A phenylalanine on a strand of a fimbrial protein from Providencia was the landmark of this site, an aromatic ring lying near an acidic loop. That protein was the target, and the binder was a nanobody.

Target sequence: MTGKDLIKNINFLDLNPSDFNQIGSTSATQPISIHLENCSGKVNNMSYKFSGEEDDNDPTLLKILGKANSLEGDIATGLAIEILDKYRKKISLNTKYALNEVITTPSYDLNFYLRYKSTQINIGSGDASSLLFLDIYYE

Starting nanobody: QVQLQESGGGLVQAGGSLRLSCAASGNIVSRYGMGWYRQAPGKEREFVAAILRGGSTYYADSVKGRFTISRDNAKNTVYLQMNSLKPEDTAVYYCASLRFNYWGQGTQVTVSS

The predicted pose of the binder on its target:
């Protein structure tokens, strides 16, 4: 039973630099939903891990990469992406967490939130997209 | 200076296989997440596969079960084994670090029906 290979291309439309006036300032959250299919029988003892390139200043945050075809100078700087669970509690990158849910339906949506978080005083606006991977572990 | 060089592309019939290689001139394959991307004519470059520093692998839905990314740290090389090829897999394939600070020049893969 495998839960690998969920790929999310994260792209927020616009950053407002005035929202980031100190290290640790955050943007509004955006929801993400991960659809699970073919959930045979009762599924319990699930866990998950979000994976990706770690921010240079805070390894618990996802590094902003820009789109693959973006020029270096067009990529946002001084920011990273924070992942939150459905209760808005921080999820650290590259860290396994228990999913305290029992799934009894053939399909199910997992809900998380993303937001930008400043990691430096000086913020450069630009392409703020990234790659985020998710593993789901079943027992 | 670190350079990435793809090889192994070519013309192949649908259902066939190819193995792409990405040789690095520096010691980056063990230190960074690495990926394969592709670009078909008139389309944007798209994600194909990744291998993270810890060895976890990820695939685009369109290639899952057919393609396998791997690496050989001793040879500083990343591979993409492509099986059950389809005409829609036709593209230039690029090797890159996931931080996008190192890119190869690309290798053409053409899958004929």
């Amino acid at each position: 039973m495998t839960g690998k290979d969920l790929i999310k291309n994260i792209n927020f439309l616009d950053l407002n630099p005035s929202d980031f006036n100190q290290i640790g300032s955050t943007s509004a959250t955006q929801p993400i939903s991960i659809h699970l299919e073919n959930c045979s029988g009762k599924v319990n003892n699930m866990s998950y891990k979000f994976s990706g390139e770690e921010d240079d200043n805070d390894p618990t945050l996802l590094k902003i990469l820009g789109k693959a075809n973006s020029l270096e100078g067009d990529i946002a700087t001084g920011l990273a992406i924070e992942i939150l669970d459905k209760y808005r509690k921080k999820i650290s990158l590259n860290t396994k967490y228990a999913l305290n849910e029992v799934i009894t339906t053939p399909s199910y949506d997992l809900n998380f939130y993303l937001r930008y978080k400043s990691t430096q005083i000086n913020i450069g606006s630009g392409d703020a997209s990234s790659l985020l991977f998710l593993d789901i572990y079943y027992e | 200076q670190v350079q990435l060089q793809e090889s192994g592309g070519g013309l192949v019939q649908a259902g066939g296989s190819l193995r792409l290689s990405c040789a690095a001139s520096g010691n980056i394959v063990s230190r960074y997440g690495m990926g394969w991307y592709r670009q078909a004519p008139g389309k944007e470059r798209e994600f194909v596969a990744a291998i993270l520093r810890g060895g976890s692998t990820y695939y685009a839905d369109s290639v899952k079960g057919r393609f396998t990314i791997s690496r050989d740290n001793a040879k500083n090389t990343v591979y993409l084994q492509m099986n059950s090829l389809k005409p829609e897999d036709t593209a230039v394939y690029y090797c890159a670090s996931l931080r996008f600070n190192y890119w190869g020049q690309g290798t053409q893969v053409t899958v004929s029906s």

All structures and effects described here came from computation, and none was measured in an experiment. Numbering is sequential along each chain and follows no antibody scheme.

In the starting model, the binder's Phe47, Ala50, Leu52 and Tyr58 surrounded that ring, target Phe133. Binder Arg53 and Arg99 faced the acidic loop containing Glu53, Glu54 and Asp56, while Tyr37, Phe100 and Trp103 rested against target Ala68.

## Round 1: S56V and Y59P

Both substitutions fell in CDR2, where Ser56 had no lasting contact and Tyr59 only grazed target Ile7. Predicted affinity was lower than for the starting design, and the pair was dropped.

Val56 brushed target Asp135, Pro59 made no steady contact, and binder Leu52 gained packing against target Ser51. Proline may have strained the backbone, but the two effects could not be separated.

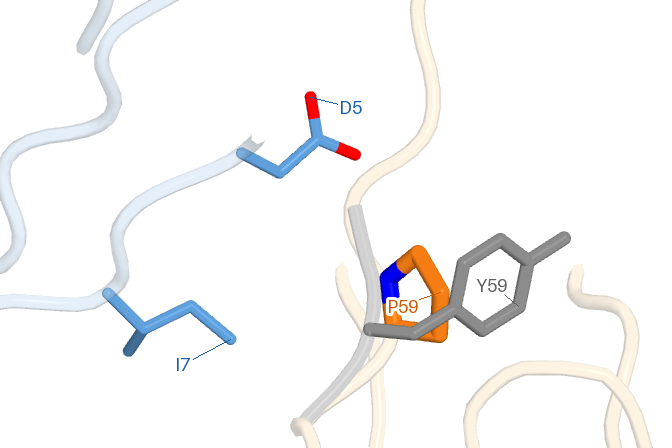
Y59P beside target Asp5 and Ile7, with the old side chain in gray, the new one in orange and target residues in blue. Throughout, dashed lines are the polar contacts of just the one model drawn; the discussion ignores those that don't recur across predictions.

## Round 2: Y59V

Tyr59, with its glancing contact to target Ile7, was next replaced alone. Valine gave higher predicted affinity, and this variant became the best design so far.

Val59 had no stable contact with the target. Binder Leu52 again settled against target Ser51, but it had also done so in round 1, so the contacts did not explain the gain.

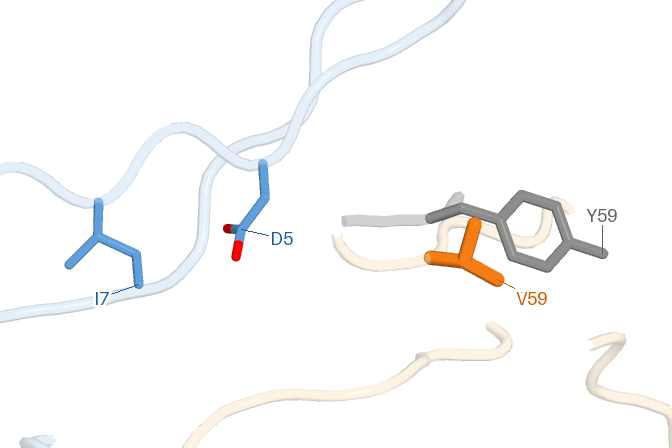
Y59V near target Asp5 and Ile7.

## Round 3: G33K and R53K

Gly33 in CDR1 had a backbone hydrogen bond to target Glu53, and Arg53 in CDR2 had a salt bridge to target Glu54. With lysine at both positions, predicted affinity was far lower, and neither was kept.

The nanobody could no longer be placed reliably on the target. A long side chain at position 33 may have crowded the acidic loop despite its complementary charge, though neither substitution was tested alone.

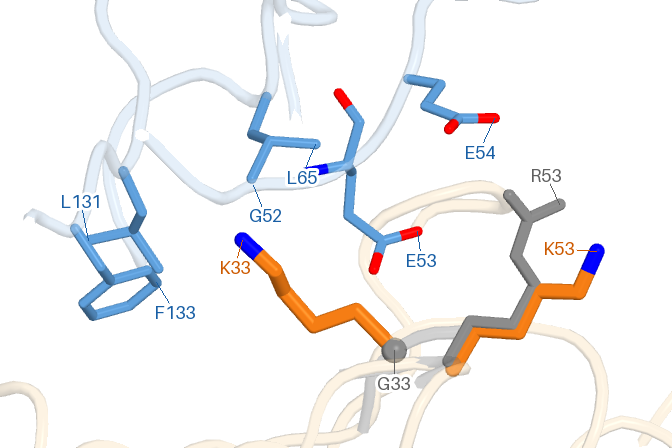
G33K and R53K laid onto the earlier design's pose, with target Glu53, Glu54, Leu65 and Phe133.

## Round 4: N101T

Asn101 in CDR3 lay just within reach of target Ser70, Glu72 and Ile75. Threonine left predicted affinity about the same and was not adopted.

Thr101 hydrogen-bonded to Glu72, and binder Leu52 and Arg53 picked up contacts with target Glu53. Meanwhile, binder Arg45, Leu52 and Tyr58 lost packing against target Ala68, Phe133 and Asp135, respectively. The gains and losses probably cancelled.

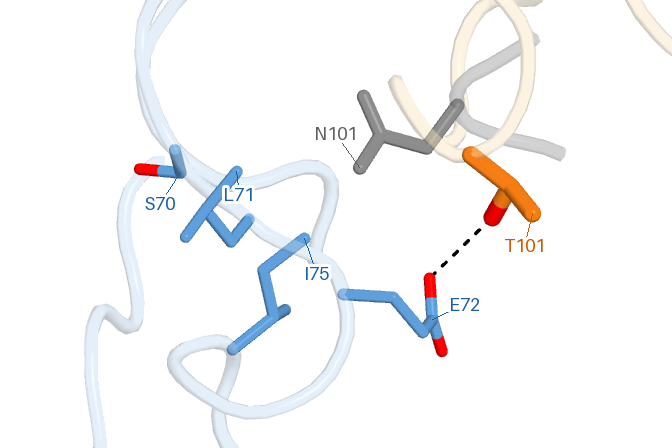
N101T with target Ser70, Leu71, Glu72 and Ile75.

## Round 5: L52F and L98P

Leu52 in CDR2 rested against target Ser51 and Phe133, and Leu98 in CDR3 against target Glu53. The double substitution came out far lower in predicted affinity, so both leucines stayed.

No dependable binding arrangement emerged. Phenylalanine might have been too bulky beside Phe133, or proline might have distorted CDR3 just ahead of Arg99. Either could have been responsible.

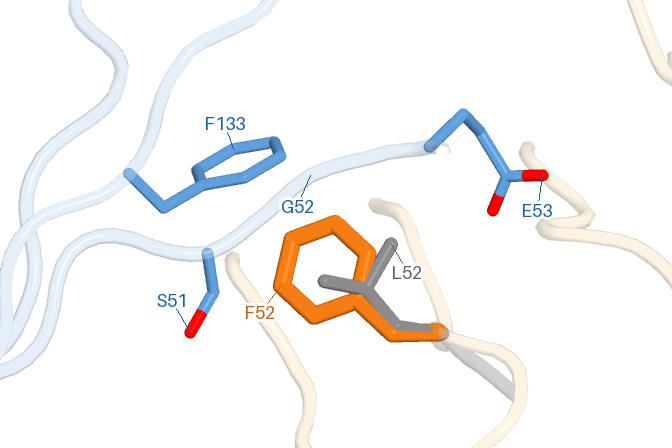
L52F laid onto the earlier design's pose, beside target Ser51, Gly52, Glu53 and Phe133.

## Round 6: R99L

Arg99 in CDR3 formed salt bridges with target Glu53 and Asp56, hydrogen-bonded to the backbone of Glu54, and lay against Glu53 and Lys63. Leucine lowered predicted affinity and was set aside.

Leu99 packed against target Lys63 and Leu65, and the nanobody shifted. Binder Leu52 and Arg53 gained contacts with target Glu53, while Gly33 lost its bond there, and Arg45 and Phe47 came away from target Ala68 and Leu131. Hydrophobic packing apparently could not replace arginine's polar network.

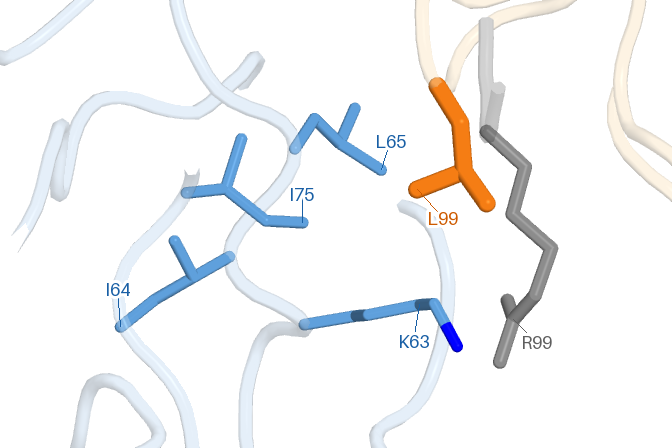
R99L with the old binder laid onto the new pose, near target Lys63, Ile64, Leu65 and Ile75.

## Round 7: Y58M

Tyr58 in CDR2 lay against target Phe133 and Asp135 and hydrogen-bonded to the latter. Predicted affinity was much lower with methionine, and tyrosine was retained.

The model gave no trustworthy placement from which to read new contacts. Methionine is hydrophobic but flexible, and it probably could not reproduce the flat, rigid surface that a ring offered to Phe133.

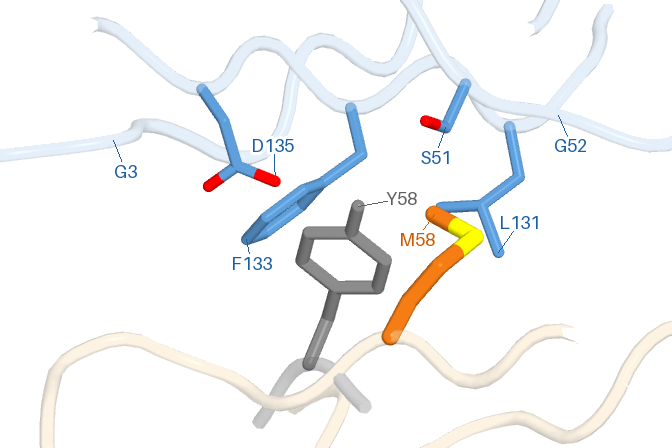
Y58M with target Ser51, Leu131, Phe133 and Asp135.

## Round 8: R99K

Lysine preserved the positive charge of Arg99, the residue bridging target Glu53 and Asp56 and bonding to the Glu54 backbone. The result was far lower predicted affinity, and the substitution was discarded.

Lys99 made none of those polar contacts and sat against target Lys63, a like charge. Binder Phe100 gained packing on target Ala68, but Arg45 and Phe47 lost theirs on Ala68 and Leu131. The loop seemed to need arginine's broad guanidinium group, which can bond in several directions. Uncompensated repulsion may explain why lysine cost more than neutral leucine.

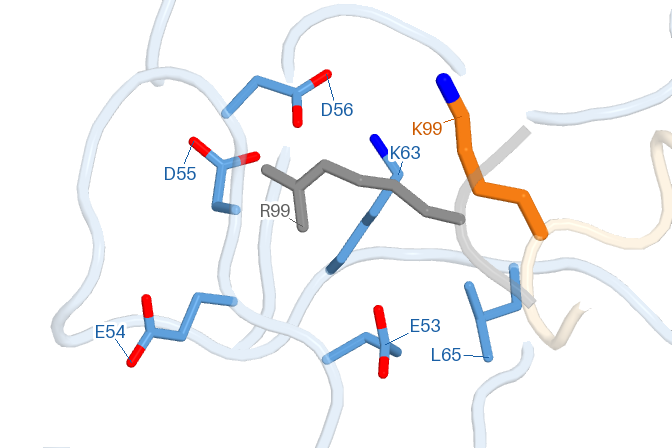
R99K among target Glu53, Glu54, Asp56 and Lys63.

## Round 9: R53S

Binder Arg53, the salt-bridge partner of target Glu54, was shortened to serine. Predicted affinity fell below that of the best design so far, which stayed as it was.

Ser53 only skimmed target Glu53. Elsewhere, binder Tyr58 gained a hydrogen bond to target Ser51, and Arg99 came close to the like charge of target Lys63. The lost salt bridge was the likeliest cause, since serine has neither the charge nor the reach to replace it.

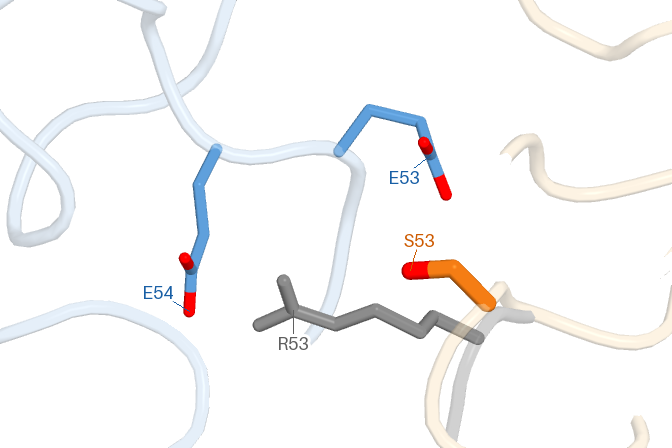
R53S beside target Glu53 and Glu54.

## Round 10: N101R

Asn101, still only in light contact with target Ser70, Glu72 and Ile75, was changed to arginine. Predicted affinity was higher, and N101R joined Y59V in the best design so far.

Arg101 hydrogen-bonded to the target backbone at Leu65, Lys67, Ala68 and Ser70 and packed against Ile75, although binder Arg99 again sat near target Lys63. A long side chain tipped with hydrogen-bond donors suits a loop with exposed carbonyls, and it probably reached partners that asparagine and threonine could not.

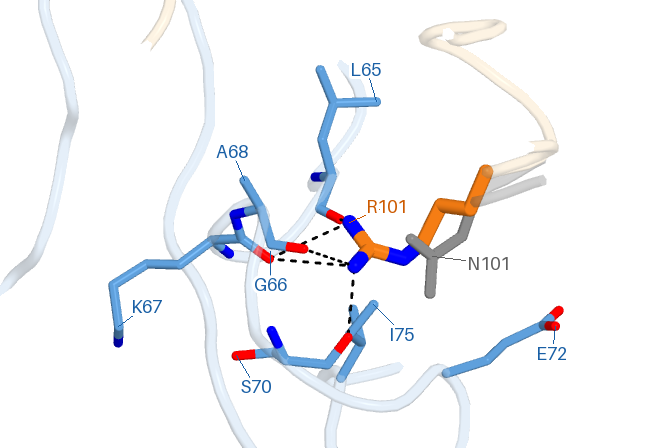
N101R with target Leu65, Lys67, Ala68, Ser70, Glu72 and Ile75.

## Round 11: R31K and G33S

In CDR1, Arg31 had no persistent contact, while Gly33 had its backbone hydrogen bond to target Glu53. Together the substitutions raised predicted affinity, and both were carried forward.

Lys31 also stayed clear of the target, and Ser33 hydrogen-bonded to Glu53. A small polar side chain may have fitted where the lysine of round 3 did not. That made serine the more plausible contributor, but its effect was not isolated.

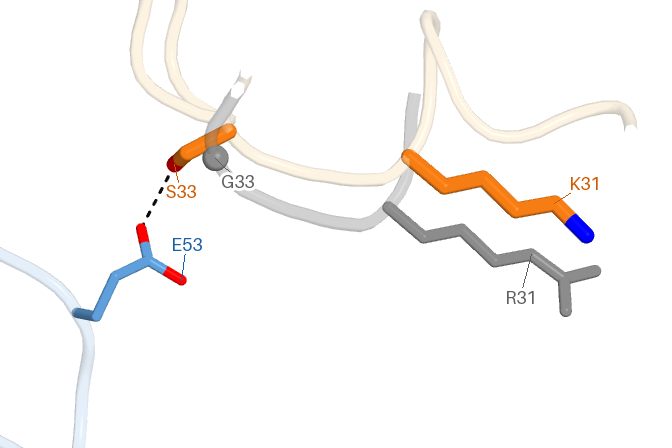
G33S and R31K with target Glu53.

## Round 12: R99N

Arg99 still held target Glu53, Asp56 and the Glu54 backbone while lying against Lys63. With asparagine in its place, predicted affinity was lower, so arginine remained.

Asn99 scarcely reached target Glu53 and Leu65. Binder Ala50 and Phe100 gained some packing, but Arg101 lost its bonds to the target backbone at Leu65, Lys67 and Ala68. The short, neutral amide seemed unable to span the acidic loop, and the loss may have loosened the neighboring part of CDR3.

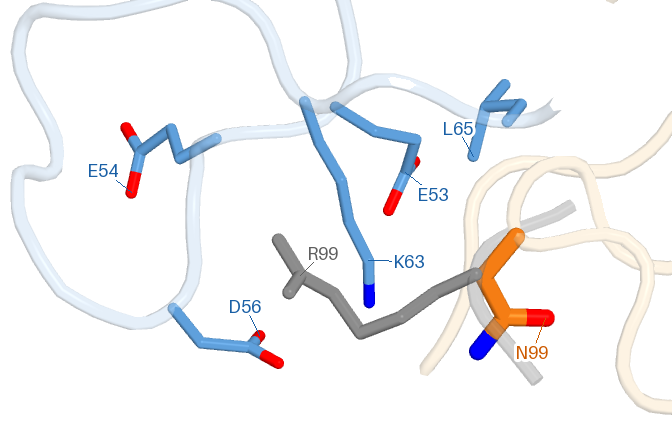
R99N near target Glu53, Glu54, Asp56, Lys63 and Leu65.

## Round 13: M34F and V59R

Neither Met34 in CDR1 nor Val59 in CDR2 was in steady contact with the target. Predicted affinity was essentially unchanged, and the pair was not kept.

Phe34 remained out of contact, and Arg59 just grazed target Ile7. Both probably lay too far from the main contacts to matter, although opposing effects could not be excluded.

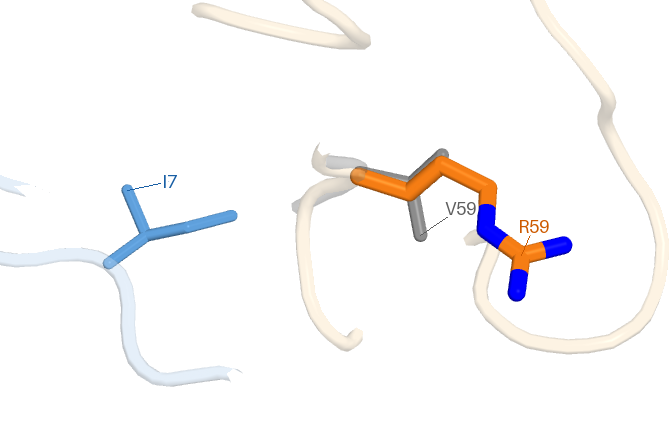
V59R beside target Ile7.

## Round 14: G54S

Binder Gly54 in CDR2 had no regular partner on the target. Serine made no appreciable difference to predicted affinity, and glycine stayed.

Ser54 found no partner either, though binder Arg101 added packing against target Ala68. The position appeared to have room for a small side chain but nothing for it to bond with.

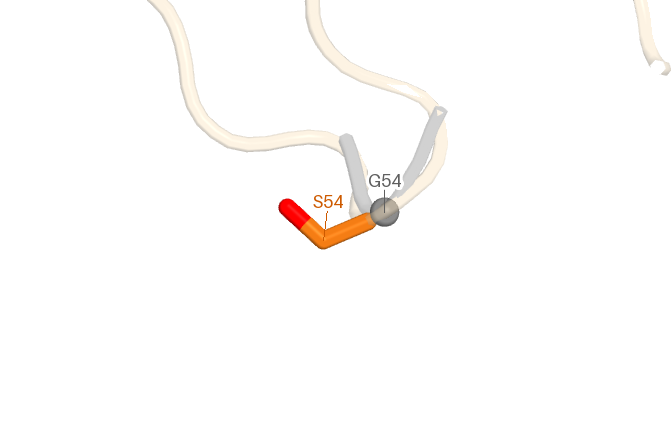
G54S, with no target residue close enough to be drawn.

## Round 15: Y58F

This substitution removed the hydroxyl from Tyr58, which packed against target Phe133 and Asp135 and hydrogen-bonded to Asp135. Predicted affinity held about level, and the best design so far kept its tyrosine.

Phe58 lost the hydrogen bond but preserved the packing and extended it to target Asp5. Binder Ala50 also gained contact with target Phe133, and Arg99 packed against target Glu53. Set beside methionine, this suggested that the ring mattered more than the hydroxyl.

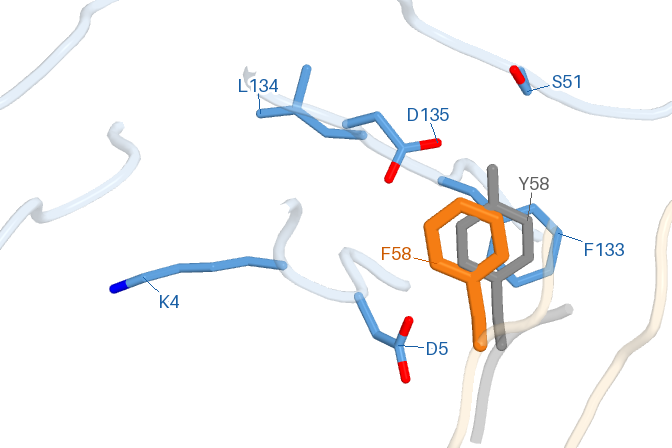
Y58F with target Asp5, Ser51, Phe133 and Asp135.

## Round 16: Y58V

Valine replaced the whole aromatic side chain that Tyr58 laid against target Phe133 and Asp135. Predicted affinity dropped sharply, and the substitution was rejected.

Val58 still touched Phe133 but no longer reached Asp135, and binder Leu98 lost its packing against target Glu53. As with methionine, hydrophobic character alone seemed insufficient without the shape and reach of a ring.

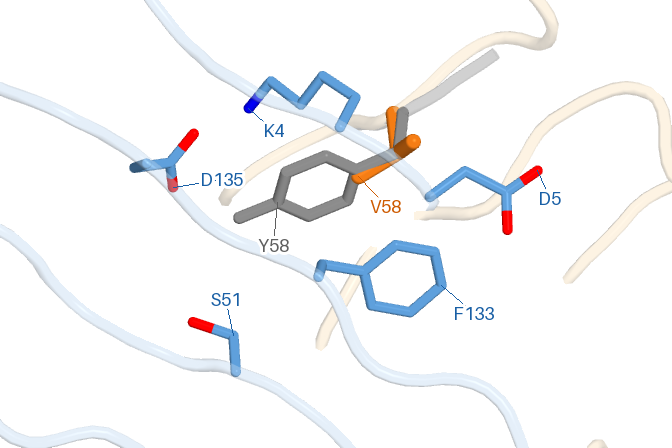
Y58V near target Asp5, Ser51, Phe133 and Asp135.

## The final design

The overall best design came from round 11 and carried R31K, G33S, Y59V and N101R. Its predicted affinity was far higher than that of the starting nanobody.

Final nanobody: QVQLQESGGGLVQAGGSLRLSCAASGNIVSKYSMGWYRQAPGKEREFVAAILRGGSTYVADSVKGRFTISRDNAKNTVYLQMNSLKPEDTAVYYCASLRFRYWGQGTQVTVSS

Its interface was modelled with confidence. Arg101 formed a salt bridge with target Glu72 in addition to its backbone bonds. From the framework, Tyr37, Arg45 and Trp103 enclosed target Ala68, while Phe47 covered target Leu131 and Phe133.

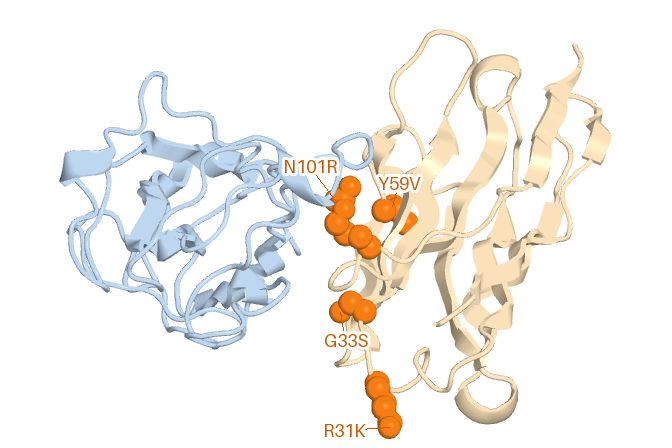
The whole final complex, with the target in pale blue, the binder in pale orange and the side chains that differ from the start as orange spheres.

## What this target wants from a binder

The predictions favored an aromatic ring at binder position 58 against target Phe133 and Asp135, with tyrosine and phenylalanine about equal. At the target's acidic loop they favored arginine at binder position 99 for Glu53 and Asp56, and arginine over serine at 53 for Glu54. Another arginine, at 101, suited the backbone of the target loop from Leu65 to Ser70. A small hydrogen-bonding residue at 33 appeared to suit target Glu53, though serine was tested only alongside R31K. Valine at 59 helped for reasons the contacts did not reveal.

The predictions disfavored methionine or valine in place of the ring at 58, and every replacement tried for Arg99, especially lysine despite its matching charge. They also argued against the pairs G33K with R53K, L52F with L98P, and S56V with Y59P. On that less direct evidence, added bulk at close contacts and proline beside the key residues were best avoided.